# Designing a minibinder for MraZ

The target is the transcriptional regulator MraZ from Spirochaetales.

Target sequence: MLLTGEYIVRIDEKGRVSIPSKLRALLGVSQVVVTKGFDGECLAIFTPQFFDETVTNAIAGADGLQILSPTVRKFTRKFVSPSQNVDLDSNGRINIPPSLREHAQLELKQEIVLIGMGKYIELWNKEKYEALDSDESISDLAQELSRMNRS

Starting binder sequence: GEEEAIEEAEEEAEEEVERLRRLSAVFYARLARGELDQNLSAEDNNNLAKFLGDMGYIKVLLEDEEISLAEYRDIIALARMARRALRRVLLSQ

In silico complex, binder last:
Amino acid sequence: MLLTGEYIVRIDEKGRVSIPSKLRALLGVSQVVVTKGFDGECLAIFTPQFFDETVTNAIAGADGLQILSPTVRKFTRKFVSPSQNVDLDSNGRINIPPSLREHAQLELKQEIVLIGMGKYIELWNKEKYEALDSDESISDLAQELSRMNRS
Amino acid sequence: GEEEAIEEAEEEAEEEVERLRRLSAVFYARLARGELDQNLSAEDNNNLAKFLGDMGYIKVLLEDEEISLAEYRDIIALARMARRALRRVLLSQ
Repeated sequence: MLLTGEYIVRIDEKGRVSIPSKLRALLGVSQVVVTKGFDGECLAIFTPQFFDETVTNAIAGADGLQILSPTVRKFTRKFVSPSQNVDLDSNGRINIPPSLREHAQLELKQEIVLIGMGKYIELWNKEKYEALDSDESISDLAQELSRMNRS
Repeated sequence: GEEEAIEEAEEEAEEEVERLRRLSAVFYARLARGELDQNLSAEDNNNLAKFLGDMGYIKVLLEDEEISLAEYRDIIALARMARRALRRVLLSQ
């Protein structure tokens, strides 16, 4: 199943965020991995299985890289080391660890945005999300896909 | 010499990263419009994991203050692999 949709929720006074019931049903797990996001100062939320697959493929896909290479260590420090396994409570909430709240500039009691990104969820400070320039020329992108219909 | 090789690799890396960004935008536009099959194959799931992992790796390499020739070549290879993985997902749709 693919995670989609934009959801505005509020981070509570204890740093908890409710995962919308639609996303929670699609996730199908009682524990997630929360880490730094790929773009900007956001967070990424994965199922544990997909997180492991993503990390494994990143390391294996860099042909010739060794597990101890400087680049593998930098990747590990950026995406793996700050990750934390977080349980969903009985009300479908997760507690965002303080270090990750700081990274994403998430203030308690403020609105945040959860975004389904297919296989994972992004979590953004609402103002930062609204400031994103995501406008792209659709015709140019469709032409690029047509040129790449085979490898 | 080496300075010329670095400049050529930098230009190629920028081109490949831009191609990856453009294909990523197509993928996410289709996702947002509900145009992707909800029943992903195991292969599609693995290709998405590879795309995301390689993208994360590229971002780590691009954060260096000075990027070596070897690192530019890694960026080029990673961008091509990520784009190929994502294209396989899109073509399977």

All structures and binding outcomes here are computed predictions, and none has been measured experimentally.

## The binder's three helices

The first design puts phenylalanine in place of Ala25, glutamate in place of Ala49 and aspartate in place of Leu91. Ala25, in helix 1, grazes the target's Leu141; Ala49, in helix 2, rests against its Phe50 and Glu53; Leu91, in helix 3, has no lasting contact. The model estimates that these swaps greatly diminish binding. It cannot place the binder reliably, so the starting design remains the running best. Repulsion between the new glutamate and the target's Glu53 is plausible, but no single swap can be blamed.

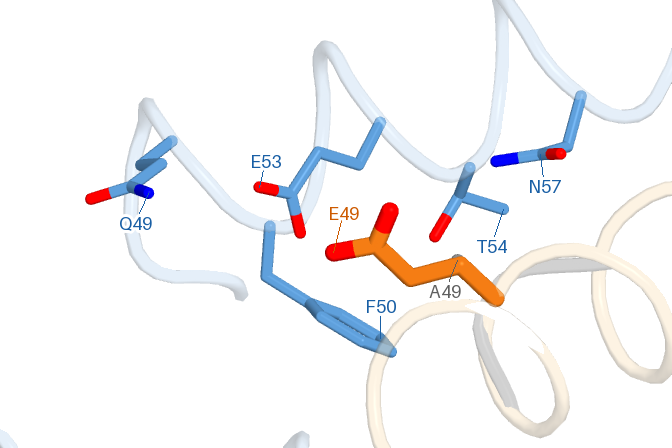
Glutamate in place of Ala49, overlaid on the earlier pose near the target's Phe50, Glu53 and Asn57, with the old side chain gray, the new one orange and target residues blue. Each close-up shows one of several predicted models, with close polar atoms joined by dashes; the text counts only contacts that most of the models share.

Next comes glutamine in place of Glu63, a helix 2 residue that forms a salt bridge with the target's Lys78. This binder is predicted to bind much like the running best, which stands. Glutamine hydrogen-bonds to the same lysine, suggesting that a neutral polar partner serves as well as a charged one.

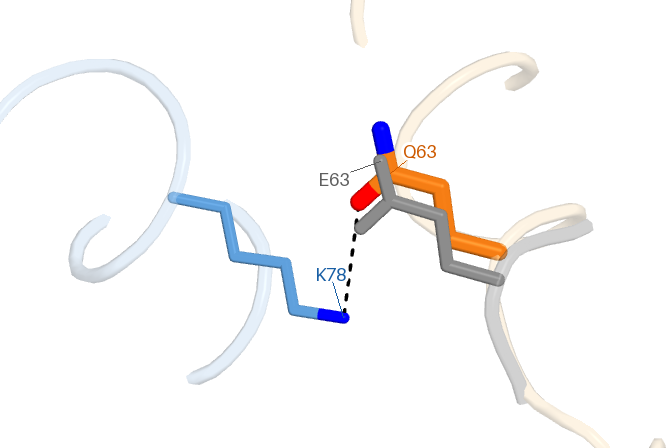
Glutamine in place of Glu63, with the target's Lys78.

Now consider lysine in place of Leu78, which sits in the binder's helix 3 and brushes the target's Gly61 and Ala62. Following this swap, the binder is expected to bind far more strongly, and it becomes the running best. The lysine hydrogen-bonds to the backbone of the target's Ala58. The pose shifts, separating binder Tyr57 from target Ala62 and binder Met81 from target Gly61. An exposed backbone carbonyl probably suits a long, flexible hydrogen-bond donor better than a hydrocarbon.

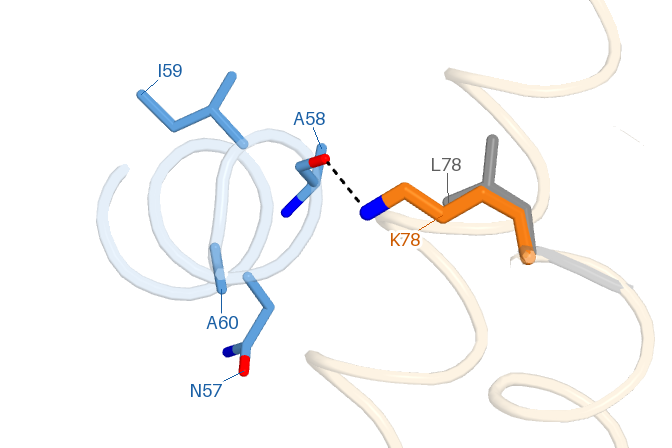
Lysine in place of Leu78, with the old binder overlaid on the new pose, near the target's Asn57, Ala58, Ile59 and Ala60.

## The loop between helices 1 and 2

This design has isoleucine in place of Leu40, a loop residue lying against the target's Leu2. The predicted verdict is strongly destabilizing for binding, and the swap is dropped. No dependable pose emerges, so there are no new contacts to explain the result. Isoleucine is the same size as leucine but branches nearer the backbone, which may disturb the loop's shape.

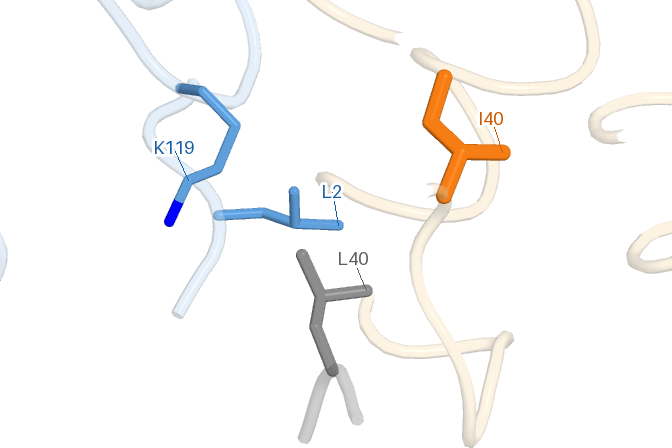
Isoleucine in place of Leu40, overlaid on the earlier pose near the target's Leu2 and Lys119.

## Along helix 2

Take alanine in place of Gly56, which only just reaches the target's Phe38 and Phe75. The modelled interface binds better, and this design becomes the running best, with Lys78 retained. In a shifted pose, the alanine nestles against the target's Phe38, Phe75 and Phe79. Its methyl group likely fills a small gap among the rings, and alanine also favors a helix more than glycine does.

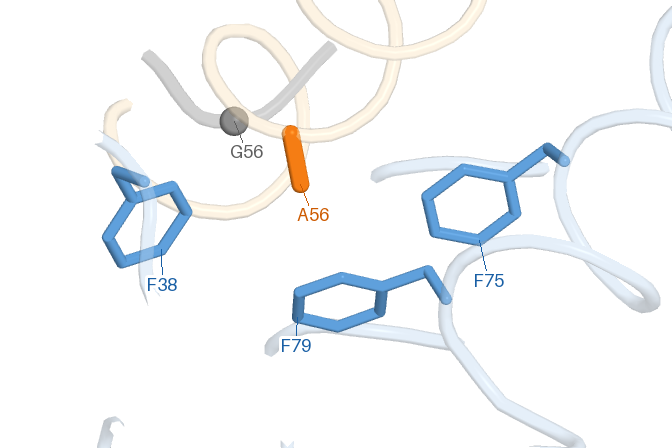
Alanine in place of Gly56, with the target's Phe38, Phe75 and Phe79.

The next swap is asparagine in place of Asp54, which skims the target's Asn57 and Ala58. With it, the target is expected to find the binder an essentially unchanged partner, so the running best stays. Asparagine makes the same glancing contacts, while binder Tyr57 gains a hydrogen bond to the backbone of target Val72. The negative charge at position 54 seems dispensable.

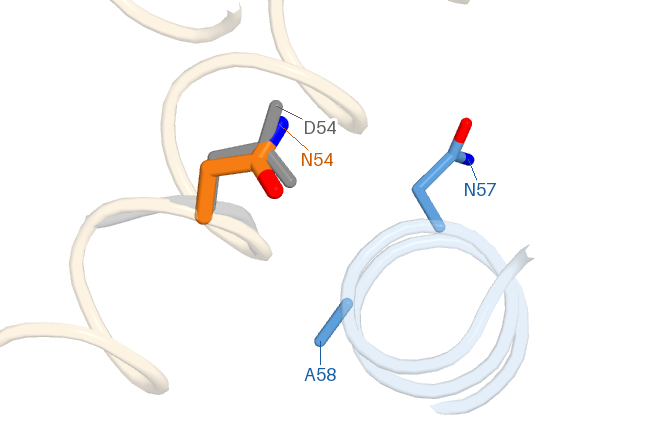
Asparagine in place of Asp54, with the target's Asn57 and Ala58.

Another design puts tryptophan in place of Leu52, which sits against the target's Phe38, Phe50 and Tyr120. The model estimates a large loss of binding, and leucine stays. Tryptophan keeps those neighbors and also reaches the target's Lys119, so the contacts alone do not explain the loss. Its rigid double ring may be too bulky for a space that leucine already fills.

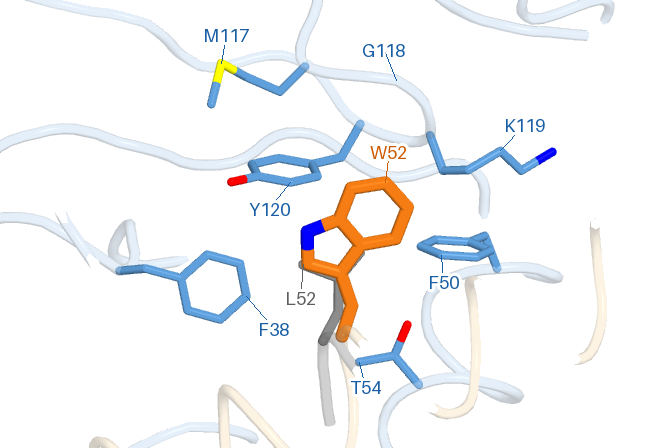
Tryptophan in place of Leu52, with target residues including Phe38, Phe50, Lys119 and Tyr120.

We return to the light contact with the target's Asn57 and Ala58, now with glutamine in place of Asp54. This binder is predicted to hold the target about as tightly as the running best and does not replace it. Glutamine hydrogen-bonds to the backbone of target Asn57, and binder Tyr57 to that of Val72. However, binder Asp74 loses its hydrogen bond to target Thr71, and binder Lys78 loses one to the backbone of Ala60. The gains and losses may simply cancel.

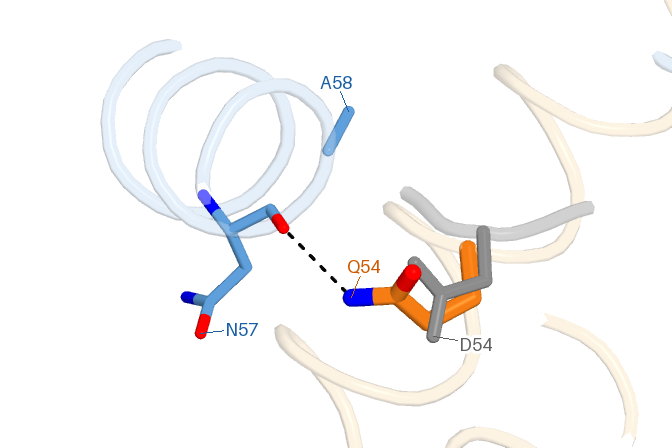
Glutamine in place of Asp54, with the target's Asn57 and Ala58.

Next is tryptophan in place of Val60, which nestles among the target's Lys74, Phe75 and Lys78. Following this swap, computed binding is weaker, so valine stays. The ring keeps the target's Phe75 and Lys78, leaves Lys74 and reaches Lys36 and Phe79. The pose shifts: binder Gln38 meets target Met1, but binder Ala56 leaves target Phe79 and binder Asp74 loses its hydrogen bond to Thr71. The larger side chain probably displaces its own neighbors.

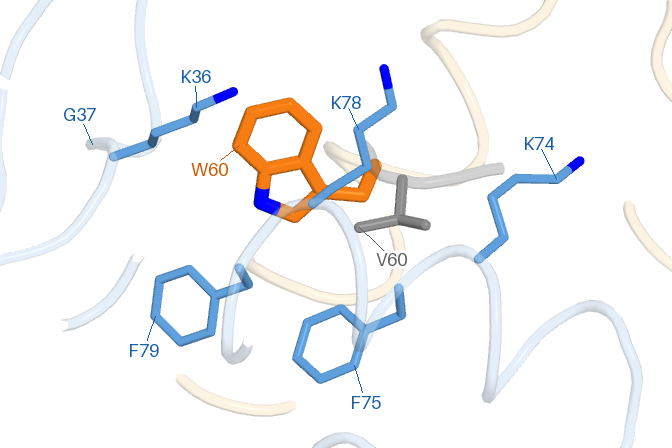
Tryptophan in place of Val60, with target residues including Lys36, Lys74, Phe75, Lys78 and Phe79.

The following design combines methionine in place of Leu23, lysine in place of Ala49 and glycine in place of Leu61. Leu23, in helix 1, makes no persistent target contact, Ala49 lies against the target's Phe50 and Glu53, and Leu61 against its Thr71. The prediction is that the combination severely destabilizes binding, and it is discarded.

Lys49 keeps alanine's neighbors and forms a salt bridge with target Glu53, but Met23 and Gly61 have no stable contacts. Binder Lys50 leaves target Asn57, binder Tyr57 loses its hydrogen bond to Thr71, and binder Arg22 approaches the like-charged target Arg147. Glycine may cost both packing and helix stability, although the swaps cannot be separated. A new salt bridge is no guarantee of a better design.

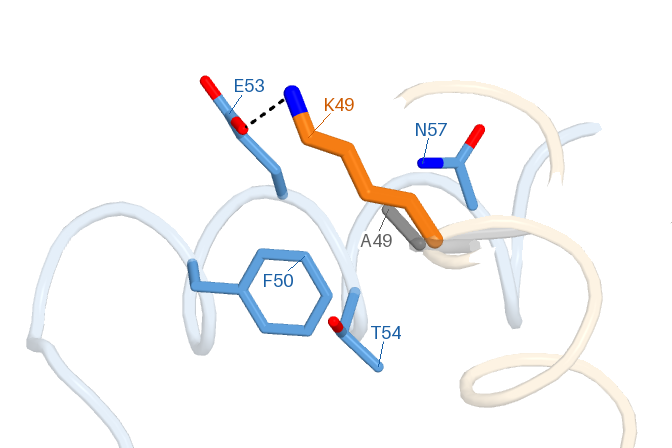
Lysine in place of Ala49, with the target's Phe50, Glu53, Thr54 and Asn57.

Now serine in place of Ala49 is tried alone, at that same contact with the target's Phe50 and Glu53. The modelled interface binds about as well as before, leaving the running best unchanged. Serine keeps both contacts and hydrogen-bonds to target Asn57. As the pose shifts, binder Asn46 also bonds to Asn57 and binder Tyr57 to the backbone of Val72, while binder Ala56 leaves target Phe75. A small polar group evidently fits, though its hydrogen bond may only replace one with water.

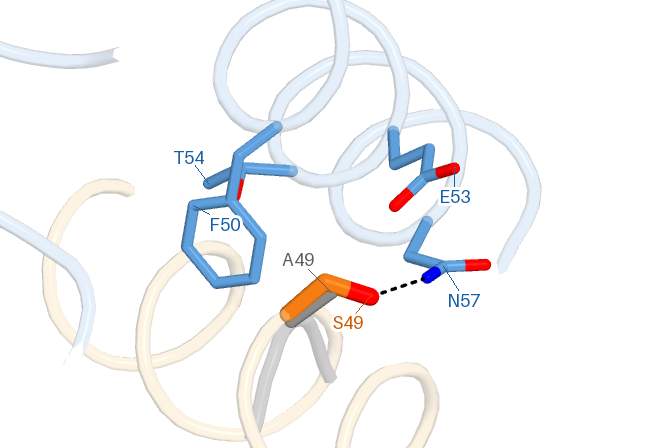
Serine in place of Ala49, with the target's Phe50, Glu53, Thr54 and Asn57.

Consider valine in place of Asp37, tyrosine in place of Gly53 and tyrosine in place of Val60. Asp37, in the loop, grazes the target's Leu2; Gly53 lightly meets its Thr54 and Ala58; Val60 contacts its Lys74, Phe75 and Lys78. With these swaps, the target is expected to find the binder a much looser partner, and none is kept.

Val37 and Tyr60 keep their predecessors' neighbors, while Tyr53 presses against target Ala58 and Phe75. In the shifted pose, binder Asn46 bonds to target Asn57 and binder Leu52 reaches target Phe46. However, binder Ala56 leaves target Phe79, and binder Tyr57 loses both its packing against Ala58 and its hydrogen bond to Thr71. Crowding by the new rings would fit the earlier result with tryptophan at position 60, but no swap is isolated.

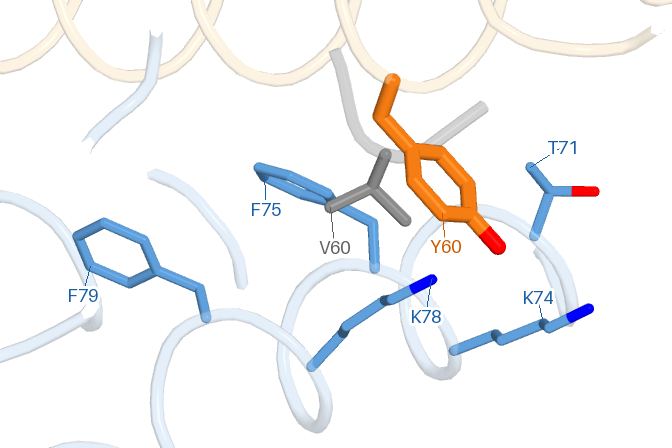
Tyrosine in place of Val60, with target residues including Lys74, Phe75, Lys78 and Phe79.

## Helix 1 and its neighbors

Here we have serine in place of Arg22, which leans on the target's Met148. The model estimates little change in binding, and the running best stands. Serine makes no lasting contact, suggesting that this touch near the target's C-terminus contributes little.

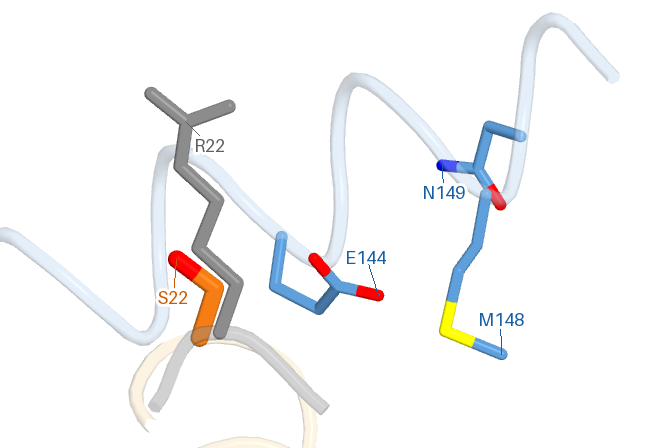
Serine in place of Arg22, with the target's Glu144, Met148 and Asn149.

One turn along comes glutamate in place of Val26, which rests on the target's Leu145. Predicted binding is much like that of the running best, so the swap is not adopted. Glutamate gives up the contact, while binder Gln38 gains one with target Met1. This edge of the interface again appears tolerant.

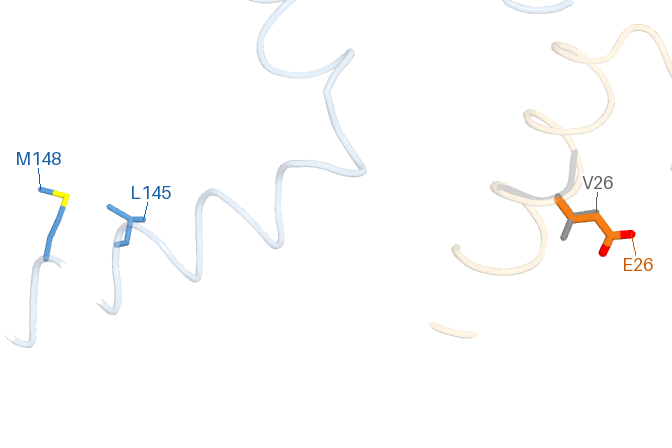
Glutamate in place of Val26, with the target's Leu145 and Met148.

The next design joins phenylalanine in place of Leu31, serine in place of Ala49 and asparagine in place of Asp54. Leu31 lies against the target's Leu2, Thr4, Met117 and Gly118; Ala49 meets its Phe50 and Glu53; Asp54 skims its Asn57 and Ala58. Following these swaps, the binder is predicted to bind more strongly and becomes the running best.

Phe31 keeps leucine's neighbors and adds target Gly116, while Asn54 remains a glancing contact. In the shifted pose, binder Ser49 and Asn46 hydrogen-bond to target Asn57, and binder Tyr57 to the backbone of Val72. A flat ring could suit the surface left open by the target's glycines. The other swaps were each neutral alone, which points toward Phe31, but it is never tested alone and the gain may need the combination.

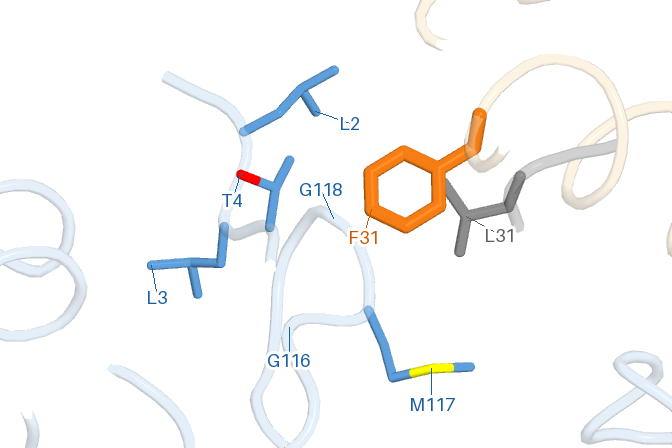
Phenylalanine in place of Leu31, with target residues including Leu2, Thr4, Gly116, Met117 and Gly118.

Now take tryptophan in place of Phe31, with methionine in place of Gln38 and valine in place of Asn39 in the loop. Phe31 covers the target's Leu2, Thr4 and Gly116 through Gly118, Gln38 touches its Leu2, and Asn39 brushes its Met1. The computed verdict is a steep drop in binding, so the running best stays.

The pose shifts, and Trp31 trades target Gly116 for Leu3. Met38 packs against target Leu2 and Thr4 and forms a backbone hydrogen bond with Leu2, while Val39 still only brushes Met1. These contacts do not explain the drop; an oversized ring or a more hydrophobic loop could be responsible.

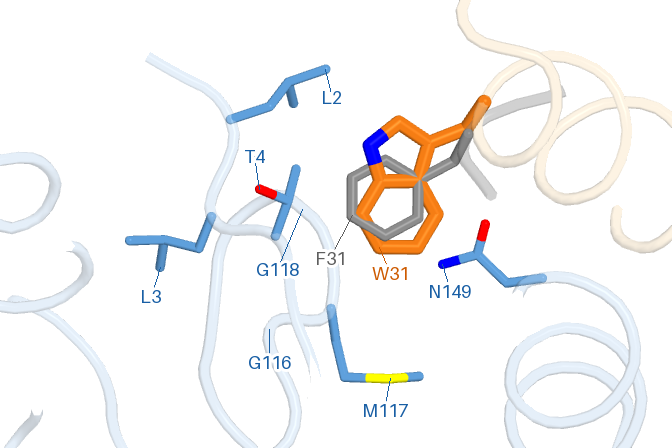
Tryptophan in place of Phe31, with target residues including Leu2, Leu3, Thr4, Gly116 and Met117.

## The interface as a whole

The overall best design carries Phe31, Ser49, Asn54, Ala56 and Lys78. It is predicted to bind far better than the starting design, with a confidently modelled interface.

Final binder sequence: GEEEAIEEAEEEAEEEVERLRRLSAVFYARFARGELDQNLSAEDNNNLSKFLGNMAYIKVLLEDEEISLAEYRDIIAKARMARRALRRVLLSQ

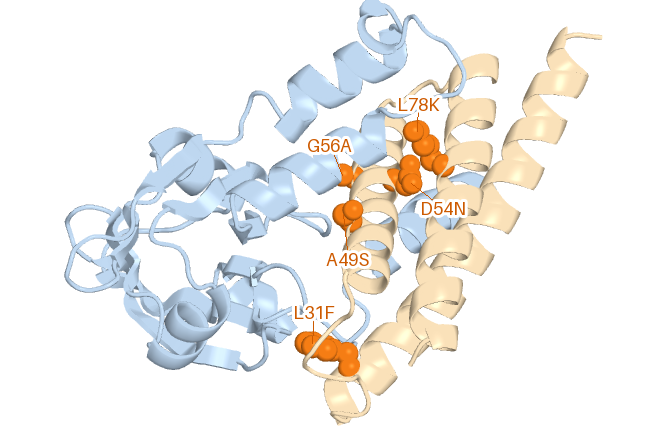
The whole final complex, with the target pale blue, the binder pale orange and side chains that differ from the start as orange spheres.

The predictions favor a closely fitted helix 2: leucine at binder position 52, alanine at 56 and valine at 60, facing a surface built around the target's Phe38, Phe50, Phe75 and Phe79. Binder Tyr57, never varied, adds packing and hydrogen bonds around target Thr71 and Val72. On one flank, the model favors lysine at binder position 78, reaching the backbone of target Ala58. On the other, it favors leucine at 40 against target Leu2, and probably phenylalanine at 31 over target Gly116 through Gly118.

Binder position 49 accepts alanine or serine, and positions 22, 26, 54 and 63 tolerate the polar swaps tried. The predictions argue against tryptophan at 52 or 60 and isoleucine at 40. Evidence against large rings at 25 or 53, tryptophan at 31, charges at 49 and glycine at 61 is less certain, since each comes only with other swaps. Overall, the model favors side chains that fit the available space while preserving their neighbors' contacts.